A binder for this site on a bacterial DUF5666 domain-containing protein has to cover a surface built mostly from strands, where nonpolar and polar side chains lie side by side. Tryptophan, leucine and valine offer surface to bury, while the glutamate, threonines and amides among them need hydrogen-bonding partners if they lose their water.

Target sequence: MVTMLATVVQSWNTTQVLVTDNSNGQEVLVNTSFNTGNLSAGDQVRIVYDGIMTASIPPQISAQSICVQRLY

Starting nanobody: EVQLLESGGGEVQPGGSLRLSCAASGFTVSTSRMSWYRQAPGKQREWVSVIIHTGTTLYAESVKGRFTISRDNAKNTLYLQMSSLRAEDTAVYYCAKTSIPSPTNLEKYWGQGTLVTVKP

Co-folded model of the target and the binder:
């Protein structure tokens, strides 16, 4: 399992959300089997996935979980 | 038609500052995903910074704390304020707009670049 720290850009629907990978600025389409309706543009998130990223444009991942990050 | 025109590059000494500008036409900067990239001679283009439509900014680790991305909605212009410049910041800097009209369709538009040289 791999962790990505990312910033939410745009939700397409409750199972597809576009994010920016905080480490390299890459746009990534995140697919889920769970509802992401609680995510808003600008949210800082931690995404857990299997490390598989498609070669498409934008690249896609299938998230196991997404958690909004908090600052202390 | 999307057009991006960078300016503000030049020669500067280490520790110096420059502000790059990117004048945009054909779209609205304040509602767009706007980025800066750079490319040193003989190297691959690398991401520097992004500002998304909400105003949230992100930076490459190598420039955090030294560079600031911003925009001026009235002038439809993107900026990169660079400070504490180092020799490794020498590159051609590119302004970019990313359009994502659907989940599987991503288009990038690039300016011509402006050269920043940090003299040893």

All structures and binding effects here were computed from modelled complexes, not measured. Residues are numbered sequentially along each chain, without an antibody numbering scheme.

## Step 1: Pro103 to Lys

Pro103, in the binder's CDR3, rested against the target's Trp12 and Leu29. With lysine there, the design was predicted to bind far more weakly, and it could not be placed on the target with confidence. A flexible, charged chain was probably a poor substitute for a compact ring on this nonpolar patch.

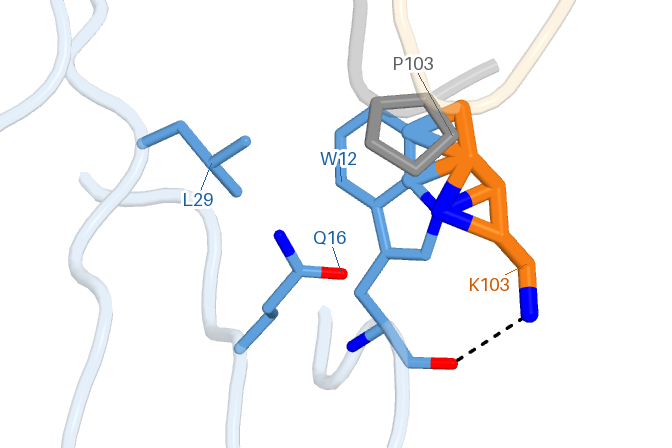
Pro103 to Lys, with the old side chain in gray, the new one in orange, and target residues Trp12, Gln16 and Leu29 in blue. The close-ups each come from a single predicted structure, whose polar contacts are dashed; the text goes by what most predictions agree on, which may be fewer bonds.

## Step 2: Ser102 to Trp

The neighbouring CDR3 residue, Ser102, only grazed the target's Trp12. The tryptophan variant scored below the starting design. No reliable binding geometry emerged, so the idea that the loop lacked room for a large ring remained an inference.

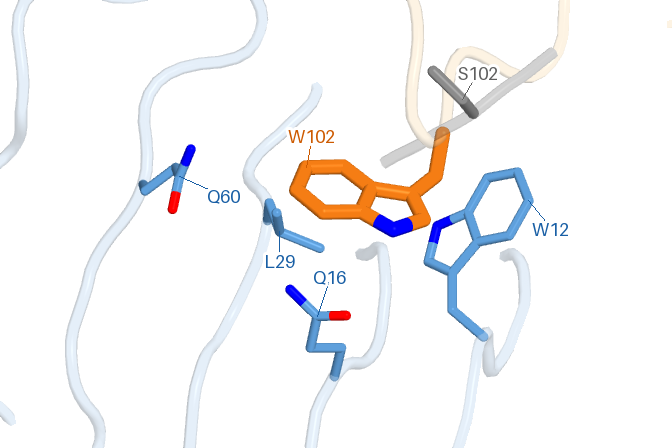
Ser102 to Trp, laid onto the earlier design's pose, with target Trp12, Gln16, Leu29 and Gln60.

## Step 3: Thr98 to Ala

Thr98, near the base of CDR3, made slight contact with the target's Glu27. Trimming it to alanine greatly reduced predicted binding and left the complex uncertain. So faint a contact did not explain the loss; the threonine may have helped to shape the loop.

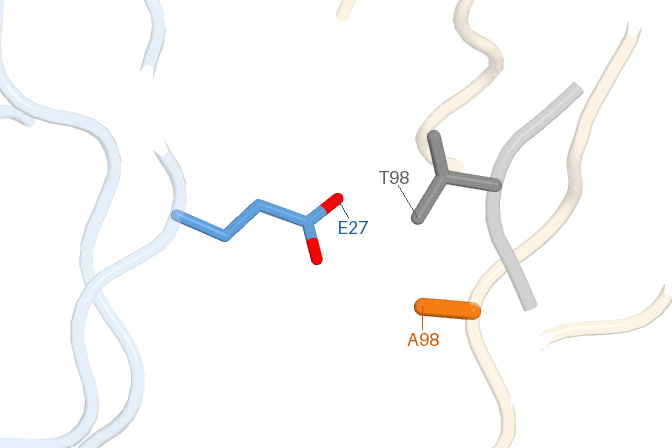
Thr98 to Ala beside target Glu27.

## Step 4: Leu58 to Trp and Leu106 to Met

Leu58 in CDR2 lay against the target's Thr20 and Asn22, and Leu106 in CDR3 against its Glu27, Ile57 and Pro58. The double mutant was a much poorer predicted binder, with no dependable placement. Either replacement could have spoiled a close fit, and their effects could not be separated.

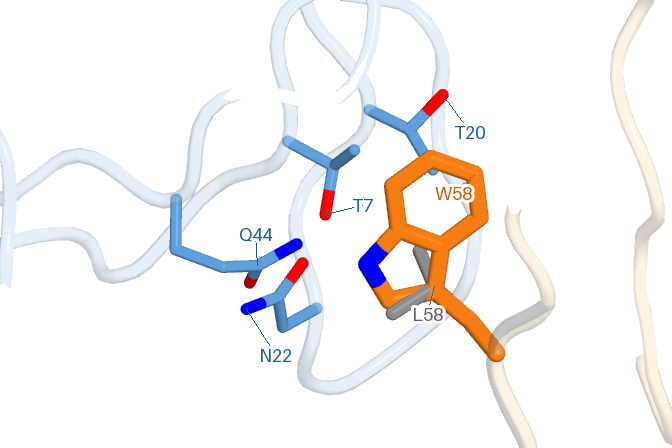
Leu58 to Trp, superimposed on the earlier pose, with target Thr7, Thr20, Asn22 and Gln44.

## Step 5: Thr56 to Gln

Thr56 in CDR2 brushed the target's Thr7, Gly42 and Gln44. Glutamine left predicted binding essentially unchanged and was not kept. It settled against target Gly42 and hydrogen-bonded to that residue's backbone, a gain perhaps cancelled by the cost of ordering and desolvating a longer polar chain.

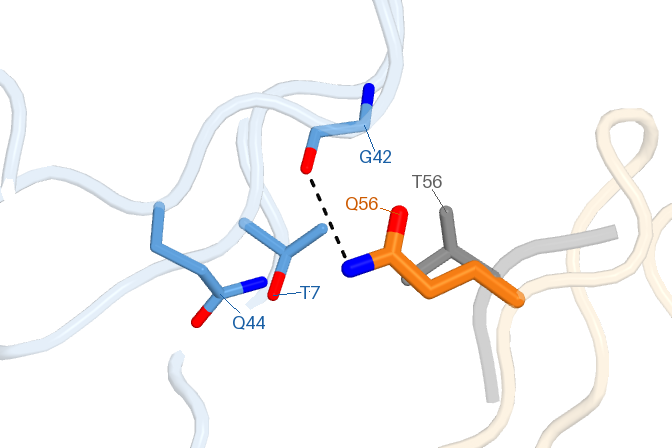
Thr56 to Gln near target Thr7, Gly42 and Gln44.

## Step 6: Leu58 to Asn

This time Leu58, the CDR2 partner of target Thr20 and Asn22, was changed alone. The asparagine variant was predicted to bind more weakly than the starting design, and its position on the target was unresolved. Since asparagine is branched like leucine but polar, the loss of nonpolar surface was a plausible cause.

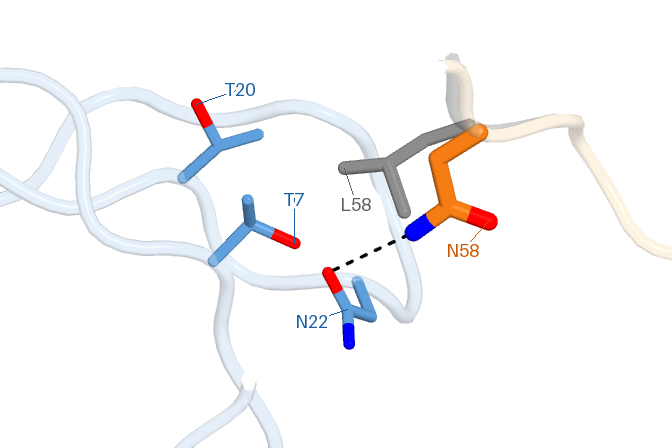
Leu58 to Asn with target Thr7, Thr20 and Asn22.

## Step 7: Ile52 to Met

Ile52 in CDR2 only just reached the target's Val8 and Gly42. Methionine improved predicted binding, and this variant became the best design so far. Met52 lay against target Thr7 and Val9, suggesting that a longer, unbranched chain could reach strand surface that isoleucine missed in this design.

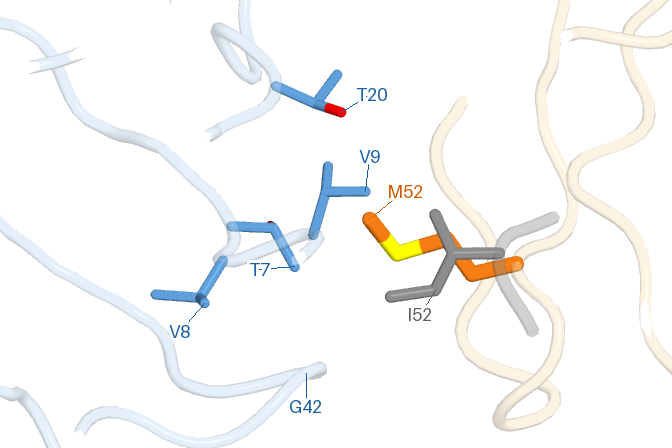
Ile52 to Met among target Thr7, Val8, Val9, Thr20 and Gly42.

## Step 8: Tyr59 to Phe and Ser102 to Pro

Both residues had marginal contacts, Tyr59 of CDR2 with the target's Asn22 and Ser102 of CDR3 with its Trp12. Together the mutations scored far below the Met52 design and gave no trustworthy complex. Proline may have distorted a loop that already had prolines on either side, though the lost tyrosine hydroxyl could not be excluded.

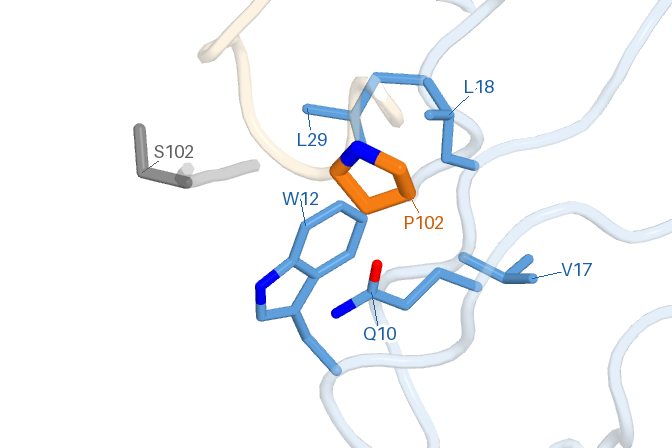
Ser102 to Pro, overlaid on the earlier pose, with target residues including Trp12, Leu18 and Leu29.

## Step 9: Arg33 to Tyr

Arg33 in CDR1 hydrogen-bonded to the target's Thr20 and lay along its Glu27, forming a salt bridge. In the Met52 design, tyrosine was predicted to be severely damaging. The variant had no well-defined binding mode; losing the charge pair may have mattered in this background, but no contacts were available to confirm it.

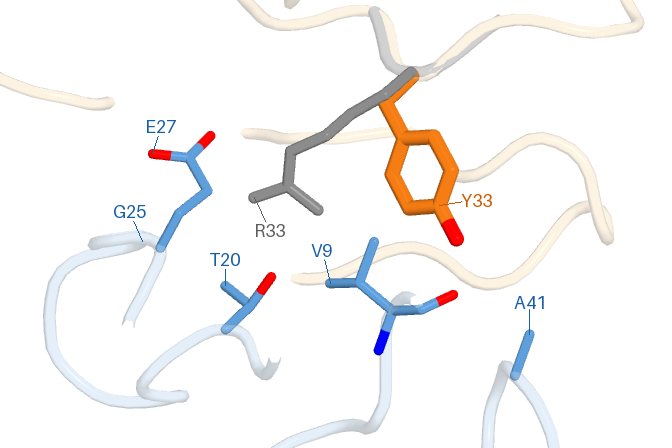
Arg33 to Tyr, laid onto the earlier pose, with target residues including Val9, Thr20 and Glu27.

## Step 10: Ser102 to Tyr

Binder Ser102, still in glancing contact with target Trp12, was next replaced by tyrosine. Predicted binding fell sharply against the best design so far, and no convincing complex formed. Together with the tryptophan and proline variants, this suggested that the loop needed a small, adaptable residue here.

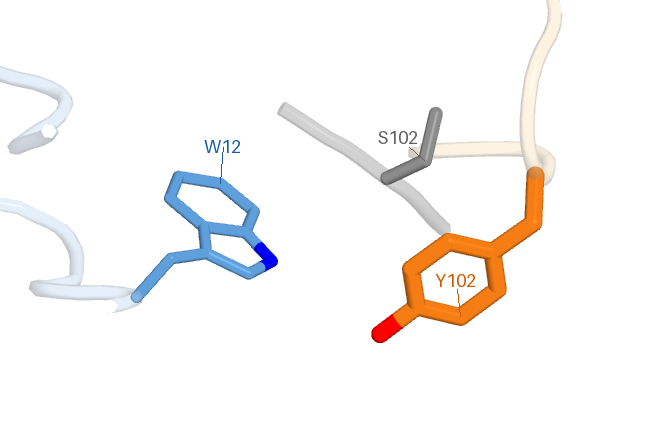
Ser102 to Tyr, superimposed on the earlier pose, beside target Trp12.

## Step 11: Pro101 to Leu and Asn105 to Ser

In CDR3, Pro101 had no lasting contact with the target, and Asn105 skimmed the target's Pro58. The double mutant was predicted to bind more tightly, so both mutations were carried forward with Met52. Leu101 lightly touched target Trp12, and Ser105 target Ile57 and Pro58. These contacts hardly accounted for the gain. The loop may have sat more comfortably, but neither mutation could be credited alone.

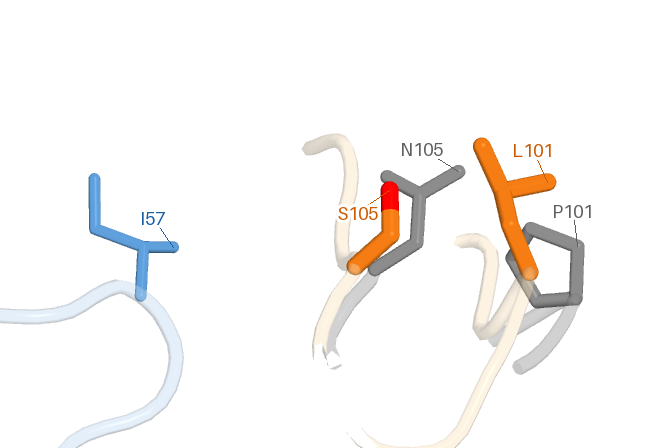
Asn105 to Ser and Pro101 to Leu, with target Ile57.

## Step 12: Thr54 to Trp and Thr104 to Tyr

Thr54 in CDR2 grazed the target's Ala41, while Thr104 in CDR3 sat loosely by its Leu29, Ile57, Pro58 and Gln60. The aromatic pair was predicted to be tolerated, without benefit, and was not kept.

Trp54 covered target Val9, Ala41 and Gly42, and Tyr104 met target Leu29 and Gln60 and hydrogen-bonded to Gln16. Binder Met52 exchanged target Val9 for Thr20, and binder Leu58 gained contact with target Asn22. Some of the new packing may simply have replaced old packing.

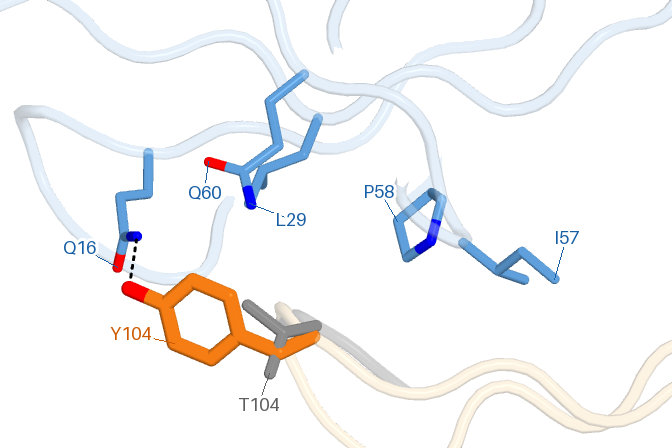
Thr104 to Tyr with target Gln16, Leu29, Ile57, Pro58 and Gln60.

## Step 13: Leu106 to Phe

Leu106 in CDR3 was seated against the target's Glu27 and Pro58. Phenylalanine made a far poorer predicted binder. The ring kept those contacts and added target Leu18, and binder Met52 and Leu58 shifted as in the previous step, but the salt bridge from binder Lys108 to target Glu27 disappeared. The extra bulk probably disturbed the arrangement around that glutamate.

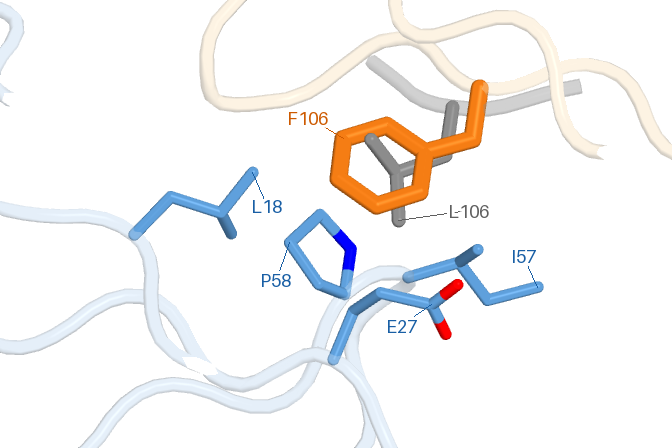
Leu106 to Phe with target Leu18, Glu27, Ile57 and Pro58.

## Step 14: Arg33 to Ser

Binder Arg33 still held its hydrogen bond to target Thr20 and its salt bridge to target Glu27. Serine reduced predicted binding. It made no stable contact, presumably being too short to reach. A new hydrogen bond from binder Thr98 to target Glu27 apparently did not compensate, nor did packing of binder Thr54 and Leu58 against target Ala41 and Asn22.

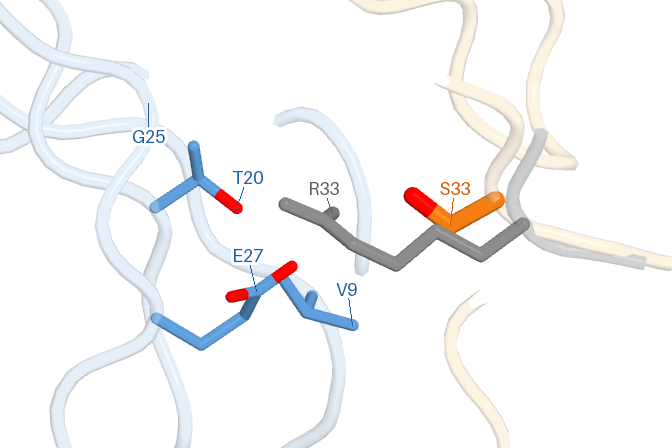
Arg33 to Ser with target Val9, Thr20, Gly25 and Glu27.

## Step 15: Arg33 to Tyr

Tyrosine again replaced the CDR1 arginine that engaged target Thr20 and Glu27. The variant scored above the best design so far and took its place. Tyr33 hydrogen-bonded to both target residues and packed against Val9 and Glu27, while binder Met52 gained contact with target Thr20, and binder Leu58 with target Asn22.

Tyrosine seemed to preserve the polar links while burying more nonpolar surface. Yet the same mutation had been predicted to be very damaging in step 9, and the backgrounds differed only by Leu101 and Ser105. Its value therefore appeared to depend on CDR3.

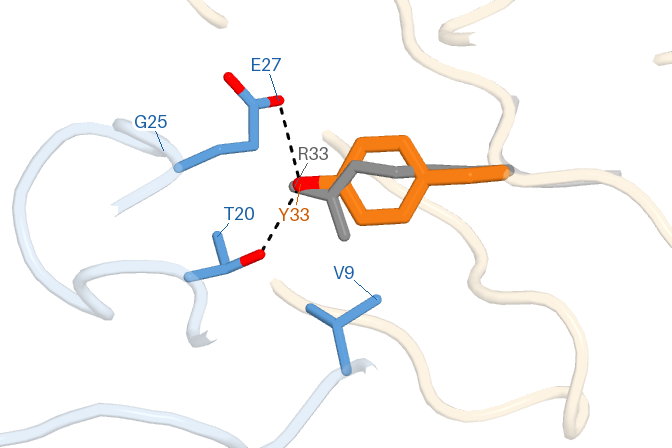
Arg33 to Tyr with target Val9, Thr20, Gly25 and Glu27.

## Step 16: Met52 to Ile

Binder Met52, now touching target Thr7, Val9 and Thr20, was returned to isoleucine. Predicted binding was about the same as for the Tyr33 design, and methionine stayed. Ile52 leaned on target Ala41 instead. Methionine's earlier advantage may have faded once Tyr33 also covered the target's Val9.

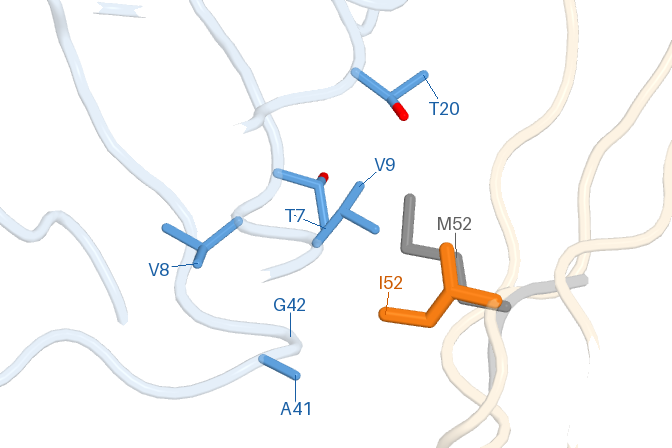
Met52 to Ile with target residues including Thr7, Val9, Thr20 and Ala41.

## Step 17: Glu107 to Lys

Glu107 in CDR3 made no persistent contact with the target. Reversing its charge left predicted binding much as it was, and the mutation was not retained. Lysine did not engage the target either, which probably explained the indifference.

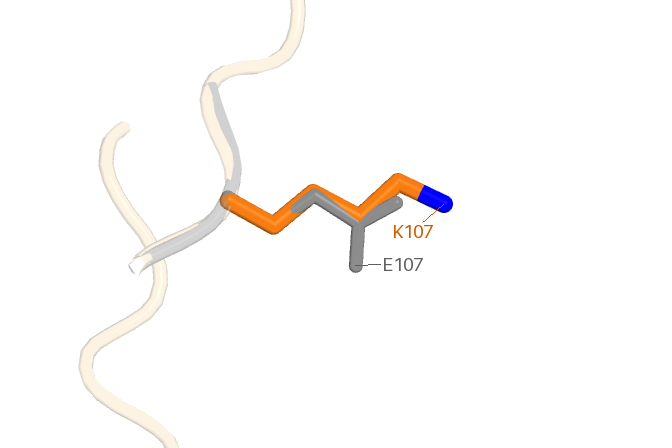
Glu107 to Lys, with no target residue close enough to be drawn.

## Step 18: Ser99 to Asp

Ser99 in CDR3 had no consistent partner on the target. Aspartate scored about level with the best design so far and was not carried forward. It too stayed clear of the target, so its charge could presumably remain in water.

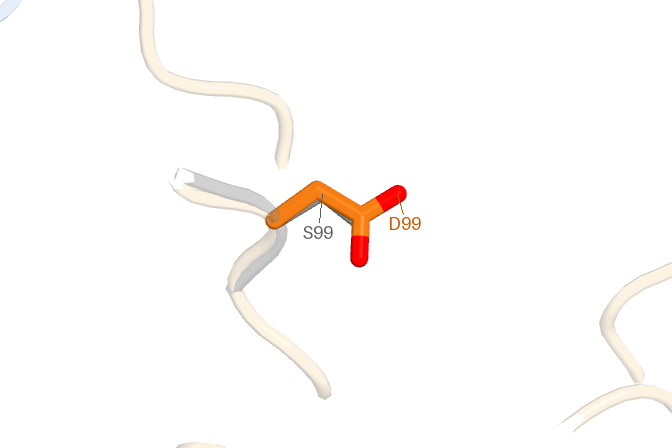
Ser99 to Asp, with no target residue near enough to show.

## Step 19: Leu58 to Thr and Ser105 to Phe

Leu58 in CDR2 pressed against the target's Thr20 and Asn22, and Ser105 in CDR3 brushed its Ile57 and Pro58. The double mutant was predicted to bind more weakly. Thr58 only grazed target Thr7 and Asn22, while Phe105 touched no more than serine had. Lost leucine packing was a likely cause, consistent with step 6, although these mutations were not tested apart.

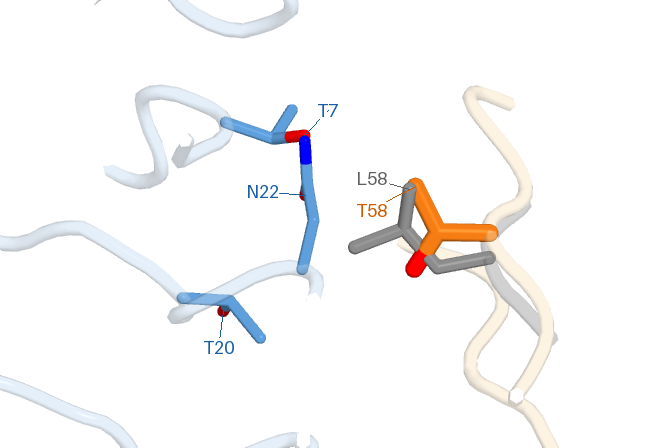
Leu58 to Thr with target Thr7, Thr20 and Asn22.

## The best design and what the predictions favor

The best design overall came from step 15 and combined Arg33 to Tyr, Ile52 to Met, Pro101 to Leu and Asn105 to Ser. It was predicted to bind far more tightly than the starting nanobody, with a confidently modelled interface.

Final sequence: EVQLLESGGGEVQPGGSLRLSCAASGFTVSTSYMSWYRQAPGKQREWVSVIMHTGTTLYAESVKGRFTISRDNAKNTLYLQMSSLRAEDTAVYYCAKTSILSPTSLEKYWGQGTLVTVKP

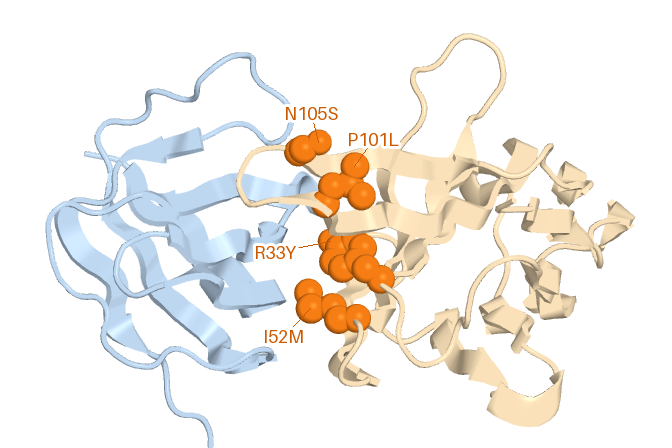
The whole final complex, with the target in pale blue, the binder in pale orange and the side chains that differ from the start as orange spheres.

The predictions favored a binder that surrounded the target's Glu27 with a hydrogen bond from Tyr33, a salt bridge from Lys108 and packing from Leu106. Position 33 did best with a long side chain whose polar tip also reached target Thr20, and tyrosine surpassed arginine only with Leu101 and Ser105 present.

Nonpolar packing carried much of the rest. Binder Ile100 covered target Trp12 and Leu18, and the compact Pro103 covered Trp12, Gln16 and Leu29. In CDR2, Leu58 met target Thr20 and Asn22, and Met52 met Thr7, Val9 and Thr20, although isoleucine eventually served about as well at position 52. Binder His53 lay on target Val9, and framework Trp47 on target Asn24 and Gly25; like Ile100 and Lys108, these binder residues were never varied.

The predictions argued against lysine at binder position 103, aromatic residues at 102, alanine at 98, serine at 33, a small polar residue at 58 and phenylalanine at 106. Charge changes at 99 and 107 and added contacts at 54, 56 and 104 brought no clear predicted gain. Overall, they favored moderately sized nonpolar side chains around an intact polar network at the target's Glu27, with each mutation judged alongside the CDR3 loop it accompanied.